Changes to a nanobody modelled against a bacterial SirA-like protein

Target, SirA-like protein: MTYDYEFDGTAFSCPLLLTHTKKEIEKIPAGKILKIITKDPSAVIDFKTYTSITKHTLLTYEKKEELFYFYIKKGN

Starting nanobody (VHH), numbered sequentially along the chain: QVQLQESGGGLVQPGGSLRLSCAASGDISSFDADGWYRQSPGKQRELVATIDSDGGTLHVYSVKGRFTISRENAKNAWYLQMNSLKPEDTGVYYCHAEITLFDHSWGQGTQVTVSS

Computed backbone of the complex, before any changes:
Amino acid sequence: MTYDYEFDGTAFSCPLLLTHTKKEIEKIPAGKILKIITKDPSAVIDFKTYTSITKHTLLTYEKKEELFYFYIKKGN
Amino acid sequence: QVQLQESGGGLVQPGGSLRLSCAASGDISSFDADGWYRQSPGKQRELVATIDSDGGTLHVYSVKGRFTISRENAKNAWYLQMNSLKPEDTGVYYCHAEITLFDHSWGQGTQVTVSS
């Protein structure tokens, strides 16, 4: 998956992970794709919910070994 | 008002390394985020990397695996380690502090030139 910015969130669990992800999305330009890396499996539900109630789009996510990778496109 | 001063820029060959430093005039331990931006000729200023007070890091894709941002609260400084430099990394690099949501500070910029 192509992306523009990468946030290493492996030090955080939800709900703190979501709080930090919101802050990181604010730093990137609209239309850019943020890749988020986490060890927390509850991020799947949290990021689906977060993007469903915002203008951001969860494009996809994947799991490799013990890590989850989320790709969120910043909306306006 | 907190003042920021960059150092460590210069001329380097492709594949080389540079370490940029940003020194703050005050205590950085309570800053929300610290970062580096760059501006190449004819382009808009681009966010390169940030480090949050909790240690979370953000990097632009083009520097992945090559640039590392770090922070030393005891020295009121943060750094950008730039390895495997390419000509496209050429530009003016600015350090930036988000002290609070509404209180930001910028350095004057340091030139990085990657050329044969």
């Amino acid at each position: 998956m192509t992306y523009d910015y990468e946030f290493d969130g492996t030090a955080f669990s939800c709900p703190l992970l979501l709080t930090h992800t919101k802050k990181e999305i604010e730093k990137i330009p609209a239309g850019k794709i943020l890749k988020i890396i986490t060890k927390d499996p509850s991020a799947v539900i949290d990021f689906k919910t977060y993007t469903s109630i915002t203008k951001h789009t969860l494009l996809t996510y994947e799991k490799k070994e013990e890590l989850f990778y989320f790709y969120i496109k910043k909306g306006n | 008002q907190v003042q920021l001063q960059e150092s460590g820029g210069g001329l380097v060959q492709p594949g080389g390394s540079l370490r940029l430093s940003c020194a703050a005039s005050g205590d950085i331990s309570s800053f929300d985020a610290d970062g580096w931006y760059r501006q190449s000729p004819g382009k808009q200023r681009e966010l390169v990397a940030t480090i949050d007070s909790d240690g979370g890091t953000l990097h632009v894709y083009s520097v992945k695996g090559r640039f590392t941002i770090s922070r030393e609260n005891a020295k009121n400084a943060w750094y950008l380690q730039m390895n495997s430099l390419k000509p496209e990394d050429t530009g003016v690099y600015y350090c930036h502090a988000e002290i609070t949501l509404f209180d930001h500070s910028w350095g004057q910029g340091t030139q990085v030139t990657v050329s044969s």

All structures and binding effects described here were computed, and none is an experimental measurement.

1. Thr57Met, in the binder's CDR2, gave a better predicted binder. Thr57 had made a backbone-to-backbone hydrogen bond with target Asp8, whereas Met57 only grazed the strand residues Glu6, Phe7 and Asp8. These contacts did not explain the gain. The mutant became the parent.

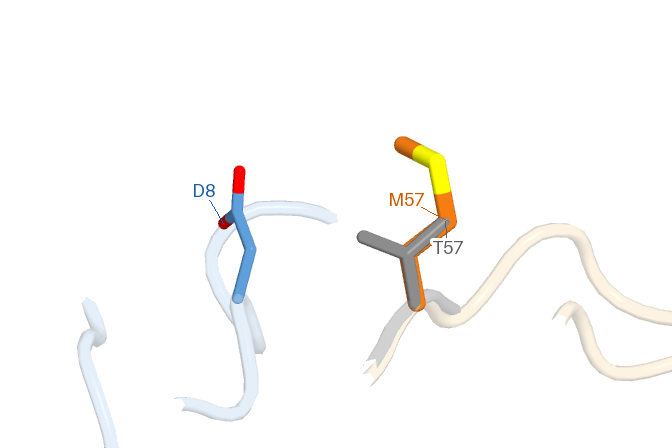
Thr57Met beside target Asp8, with the old side chain in gray, the new one in orange and target residues in blue. Only one of the repeated predictions is pictured each time, with dashes for its possible hydrogen bonds; the text counts only contacts that most of the models share.

2. Asp52Gly with Leu58Asn, both in CDR2, was predicted to be very harmful. In the parent, Asp52 formed a salt bridge with target Lys27, despite lying near the like-charged Glu24, and Leu58 rested against target Tyr5, Phe7, Glu24 and Lys27. The mutant had no reliable binding position. Losing the charge pair or putting a polar amide against aromatic rings could each have been responsible.

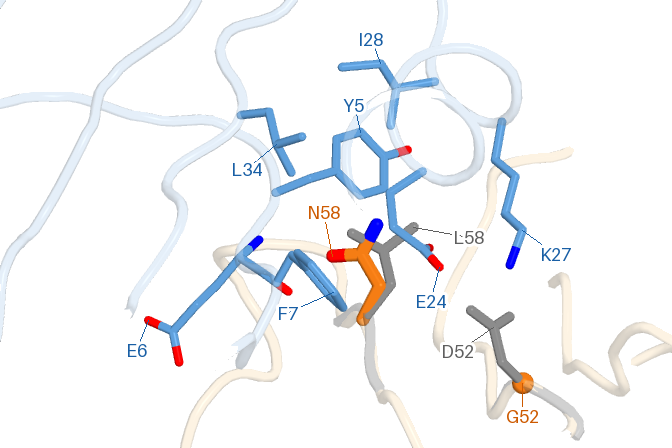
Asp52Gly and Leu58Asn, overlaid on the parent's pose, near target Tyr5, Phe7, Glu24 and Lys27.

3. The CDR2 double mutant Asp54Leu, Leu58Ile was a poorer predicted binder. Asp54 had lain against target Phe12 and His20 and hydrogen-bonded to the latter; leucine, which has no polar side-chain atoms, kept only the packing on His20. Ile58 still met target Tyr5 and Glu24 and reached Leu34, but lost Phe7 and Lys27. The cost could not be divided between the changes.

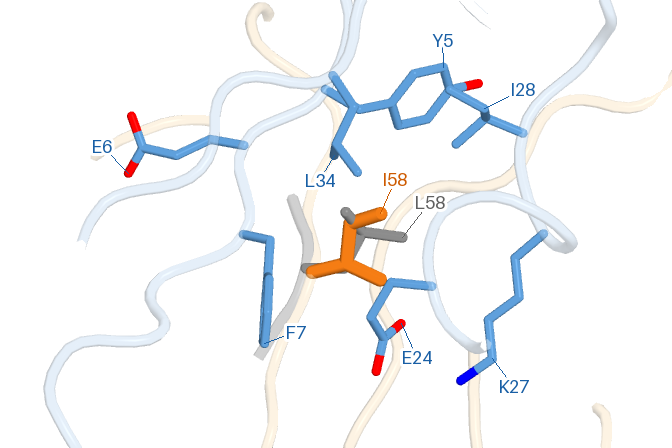
Leu58Ile among target Tyr5, Phe7, Glu24, Lys27 and Leu34.

4. Leu58Pro alone made a much poorer predicted binder. Leucine's contacts with both the target's strand (Tyr5, Phe7) and its helix (Glu24, Lys27) gave way to an uncertain placement. Proline has less reach and constrains the backbone, so it probably could not fill this space and may have disturbed the neighbouring strand pairing.

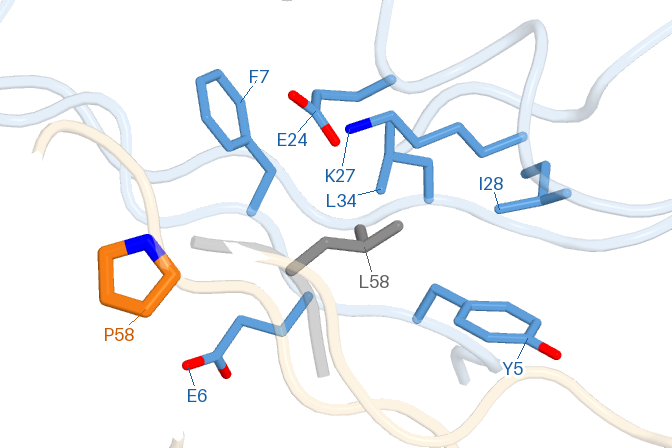
Leu58Pro, overlaid on the parent's pose, facing target Tyr5, Phe7, Glu24 and Lys27.

5. Leu58His was predicted to be strongly harmful, and no dependable complex emerged. A flat, polar ring apparently could not stand in for leucine against target Tyr5 and Phe7. Together with the proline result, this suggested that the site needed both leucine's shape and its hydrophobicity.

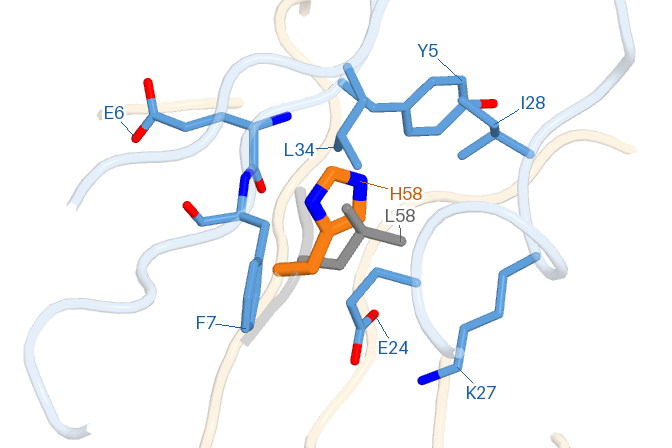
Leu58His, superposed on the parent's pose, with target Tyr5, Phe7, Glu24 and Lys27.

6. Combining Ala33Lys in CDR1 with His59Phe in CDR2 produced a far poorer predicted binder, which could not be placed with confidence. Ala33 had lightly touched target Lys27, so a lysine there may have met charge repulsion. His59 had bonded to target Glu6 through the backbone, which phenylalanine could in principle also do. Neither change was tested alone.

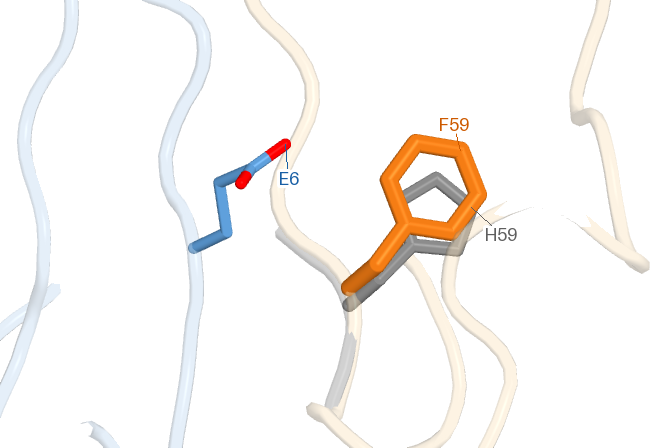
His59Phe next to target Glu6.

7. Gly56Val, in CDR2, was predicted to be harmless but no help. Glycine had only brushed target Phe7 and Phe12, while valine packed against both and against His20 and Glu24. However, binder Asp52 lost its salt bridge to Lys27 and Asp54 its hydrogen bond to His20. The new packing seemed to be offset by these polar losses, and the parent was kept.

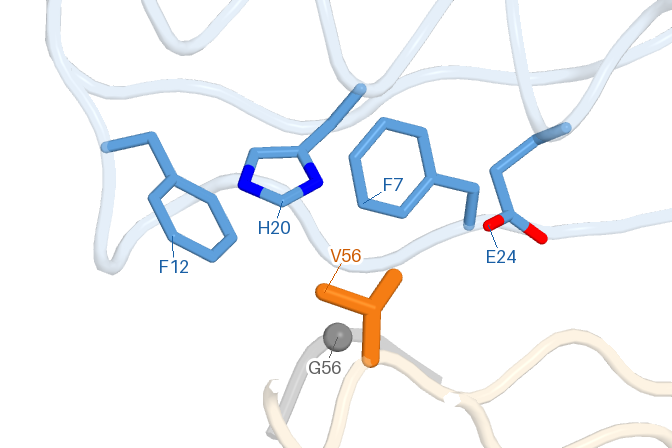
Gly56Val among target Phe7, Phe12, His20 and Glu24.

8. Ala33Pro together with Gly56Asn was predicted to do great harm. The original residues had made only slight contact, Ala33 with target Lys27 and Gly56 with Phe7 and Phe12, yet the mutant had no trustworthy pose. Proline may have distorted CDR1, or asparagine may have been ill suited to the aromatic surface.

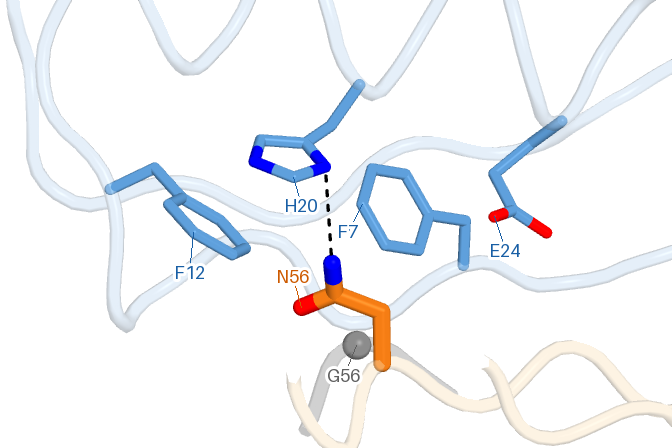
Gly56Asn near target Phe7, Phe12, His20 and Glu24.

9. Asp54Asn with Leu58Ile was a much poorer predicted binder, and its position on the target was unresolved. Asparagine removed the charge beside target His20, while isoleucine moved the branch point of the side chain facing Tyr5 and Phe7. Both mutants carrying Ile58 had now lost ground, which cast suspicion on it without isolating it.

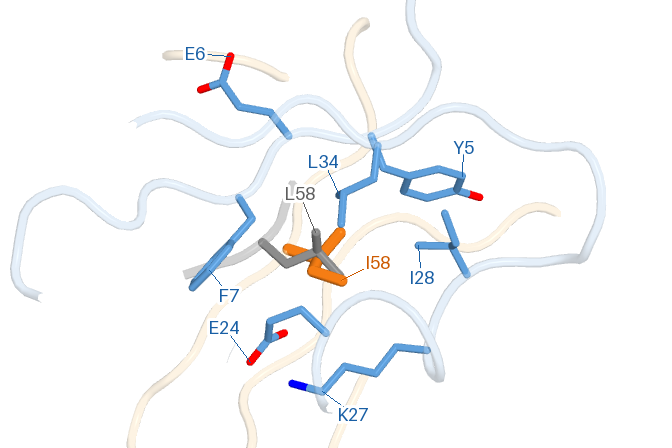
Leu58Ile with target Tyr5, Phe7, Glu24, Lys27 and Leu34 around it.

10. Ala33Asp with His59Tyr was predicted to be helpful. Where alanine had scarcely reached target Lys27, Asp33 formed salt bridges with Lys23 and Lys27, although it also came near the acidic Glu24. Binder Asp52 gave up its own bridge to Lys27 and hydrogen-bonded to His20 instead. Tyr59 kept the backbone bond to target Glu6. The new charge pairing was a plausible source of the gain, though the changes were not separated. Both were carried into the new parent.

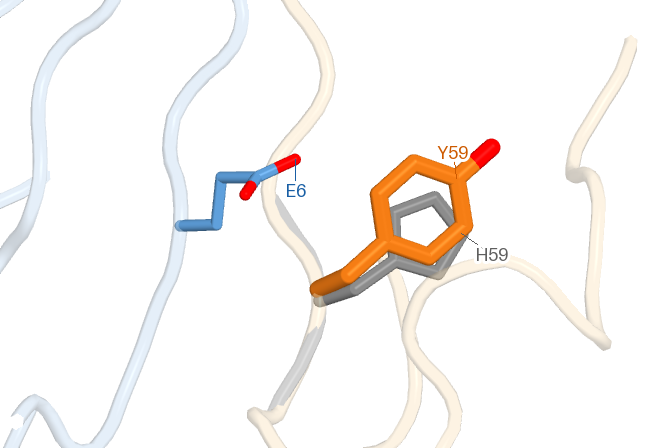
His59Tyr alongside target Glu6.

11. The CDR2 pair Asp54Asn and Gly55Asp yielded a poorer predicted binder. Asn54 preserved the packing on target Phe12 and His20 and the hydrogen bond to His20, and position 55 had no steady contact before or after. Binder Glu98 even gained a salt bridge to target Lys23. The contacts left the decline unexplained, though moving the charge or replacing a flexible glycine may have mattered.

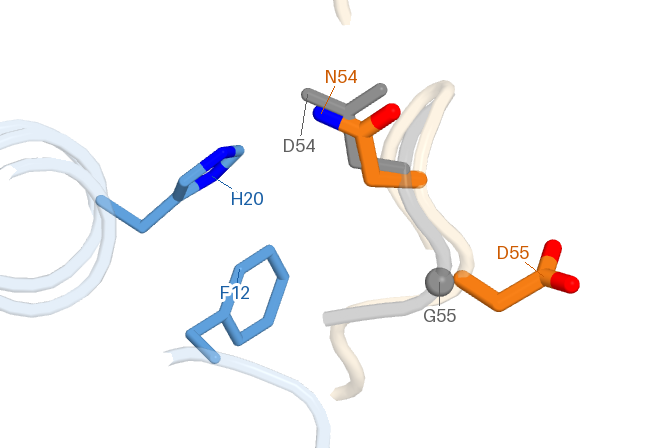
Asp54Asn and Gly55Asp near target Phe12 and His20.

12. Asp54Ser plus Gly56Phe was predicted to be highly harmful. The short serine lost Asp54's hold on target Phe12 and His20, and Phe56 packed on those residues instead. Binder Asp52 lost its hydrogen bond to His20, Leu58 shifted from target Phe7 to Tyr5, and framework Leu47 gained a backbone bond to Tyr5. The added ring apparently did not make up for the lost bonds to His20.

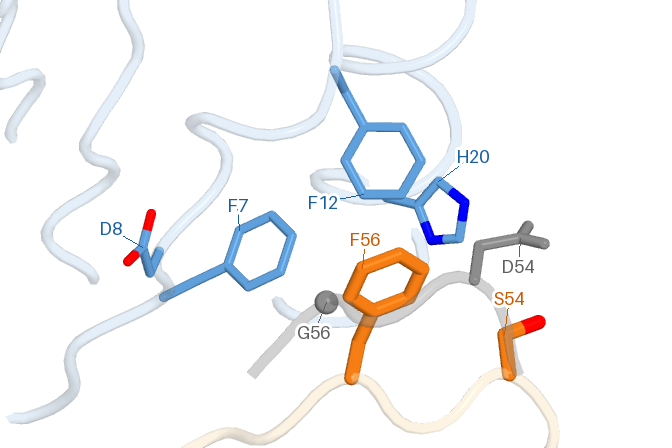
Asp54Ser and Gly56Phe with target Phe7, Asp8, Phe12 and His20.

13. Gly55Phe with Met57Phe made a better predicted binder. Gly55 had no lasting target contact, and Phe55 only skimmed Asp8, Ala11 and Phe12. Phe57 retained the backbone bond to target Asp8 that Met57 made in this parent. The rings may have steadied CDR2 or lightly covered the target's loop, but the contacts revealed little and neither change could be credited alone. This mutant became the parent.

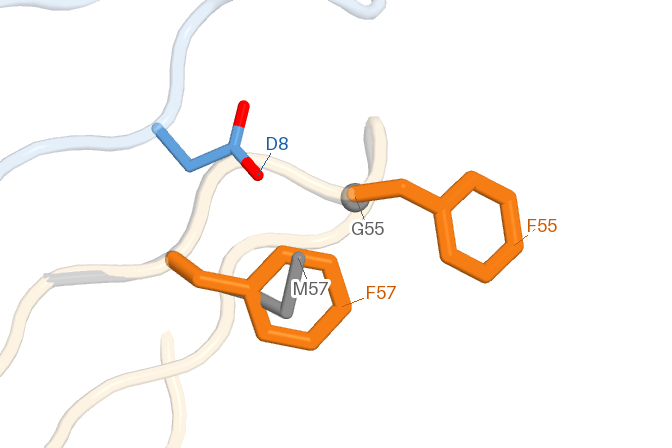
Gly55Phe and Met57Phe near target Asp8.

14. Asp54Glu with Tyr59His was predicted to be neutral. Glu54 reproduced aspartate's packing on target Phe12 and His20 and its hydrogen bond to His20. His59 kept the backbone bond to target Glu6 and also packed against that residue, while binder Lys64 stopped doing so. With the contacts largely conserved and nothing gained overall, the parent stayed.

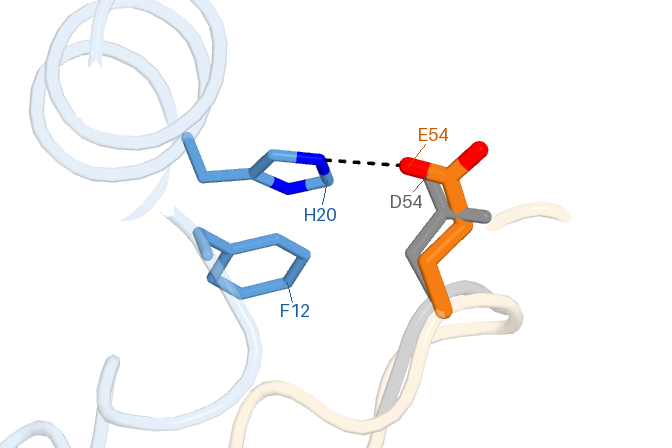
Asp54Glu beside target Phe12 and His20.

15. Gly56Trp and Phe57Ala together gave a far poorer predicted binder, with no credible placement on the target. Gly56 had sat close to target Phe7, Asp8 and Phe12, where tryptophan may have been too bulky. Alanine also removed the ring from the residue that bonded to Asp8, so the cause remained ambiguous.

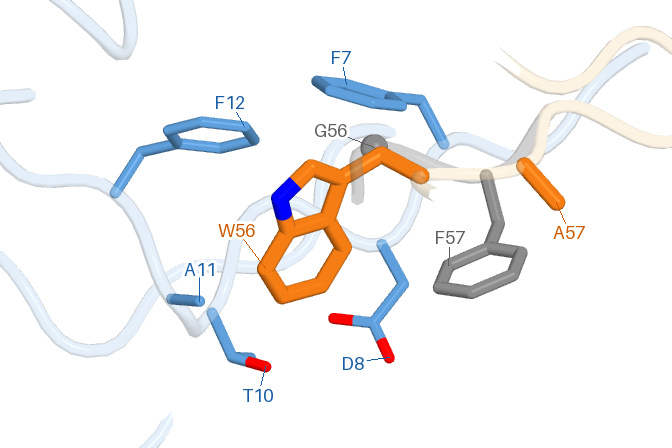
Gly56Trp and Phe57Ala near target Phe7, Asp8, Thr10, Ala11 and Phe12.

16. On its own, Asp54Glu was predicted to be harmless, with no real gain, and was not kept. The longer acid again lay on target Phe12 and His20 and hydrogen-bonded to His20. By comparison with mutant 14, this implied that histidine and tyrosine were about equivalent at position 59, and pointed to Asp33 as the likelier contributor in mutant 10.

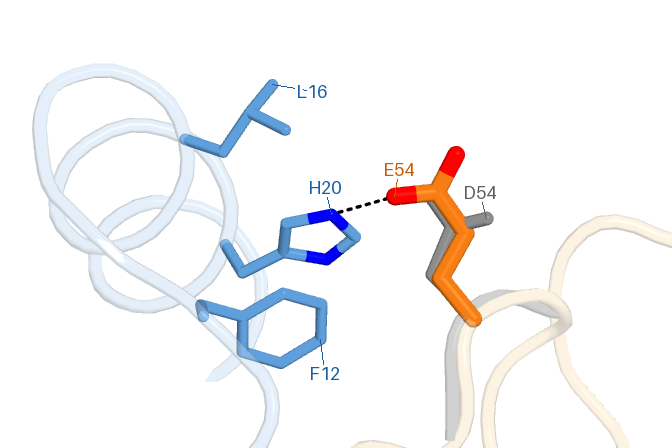
Asp54Glu with target Phe12, Leu16 and His20.

17. Phe57His was predicted to be very harmful. The backbone hydrogen bond to target Asp8 survived, so the contacts did not account for the loss. The side chain evidently mattered even though the bond belonged to the main chain, perhaps through its effect on the shape of CDR2.

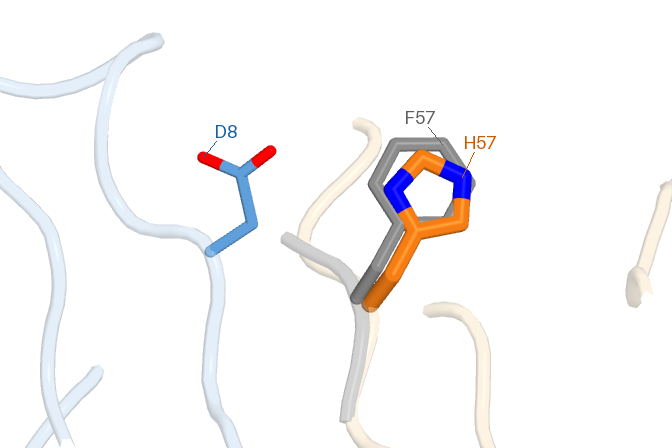
Phe57His next to target Asp8.

The best design was mutant 13, which differed from the start by Ala33Asp, Gly55Phe, Thr57Phe and His59Tyr. It was a far better predicted binder than the starting nanobody, and its interface was modelled with confidence.

Final sequence: QVQLQESGGGLVQPGGSLRLSCAASGDISSFDDDGWYRQSPGKQRELVATIDSDFGFLYVYSVKGRFTISRENAKNAWYLQMNSLKPEDTGVYYCHAEITLFDHSWGQGTQVTVSS

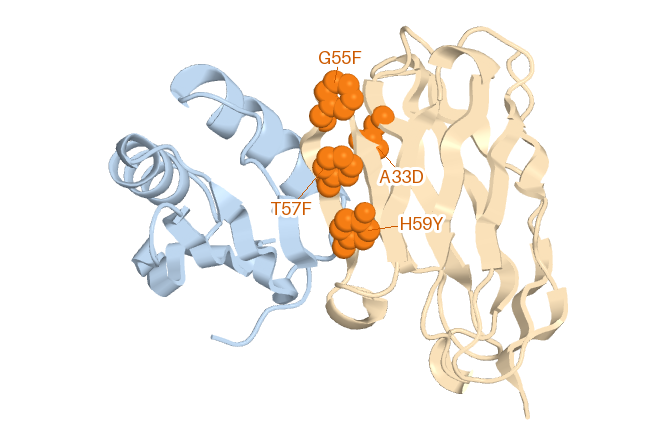
The final complex, with the target in pale blue, the binder in pale orange and the side chains that differ from the start as orange spheres.

The predictions favored a binder that paired with the target's strand, through backbone bonds from positions 57, 59 and 61 to target Asp8, Glu6 and Asp4. Phenylalanine at 57, alongside Phe55, was preferred, while 59 accepted tyrosine or histidine. Leucine at 58, against target Phe7 and Lys27, was never successfully replaced. Framework residues, left unchanged throughout, completed this side: Leu47 and Val60 on target Tyr5, Tyr61 on Tyr3 and Asp4, and Lys64 in a salt bridge with Glu6.

On the helical side, the predictions favored polar and acidic partners: Asp33 and Thr50 for target Lys27, and aspartate or glutamate at 54 for His20. Position 56 was best kept small, as glycine or valine. The clearest things to avoid were proline or histidine at 58 and histidine at 57. Lysine or proline at 33, glycine at 52, uncharged residues at 54, aspartate at 55, asparagine or large rings at 56, alanine at 57, isoleucine or asparagine at 58 and phenylalanine at 59 were also suspect, but were tested only in combination.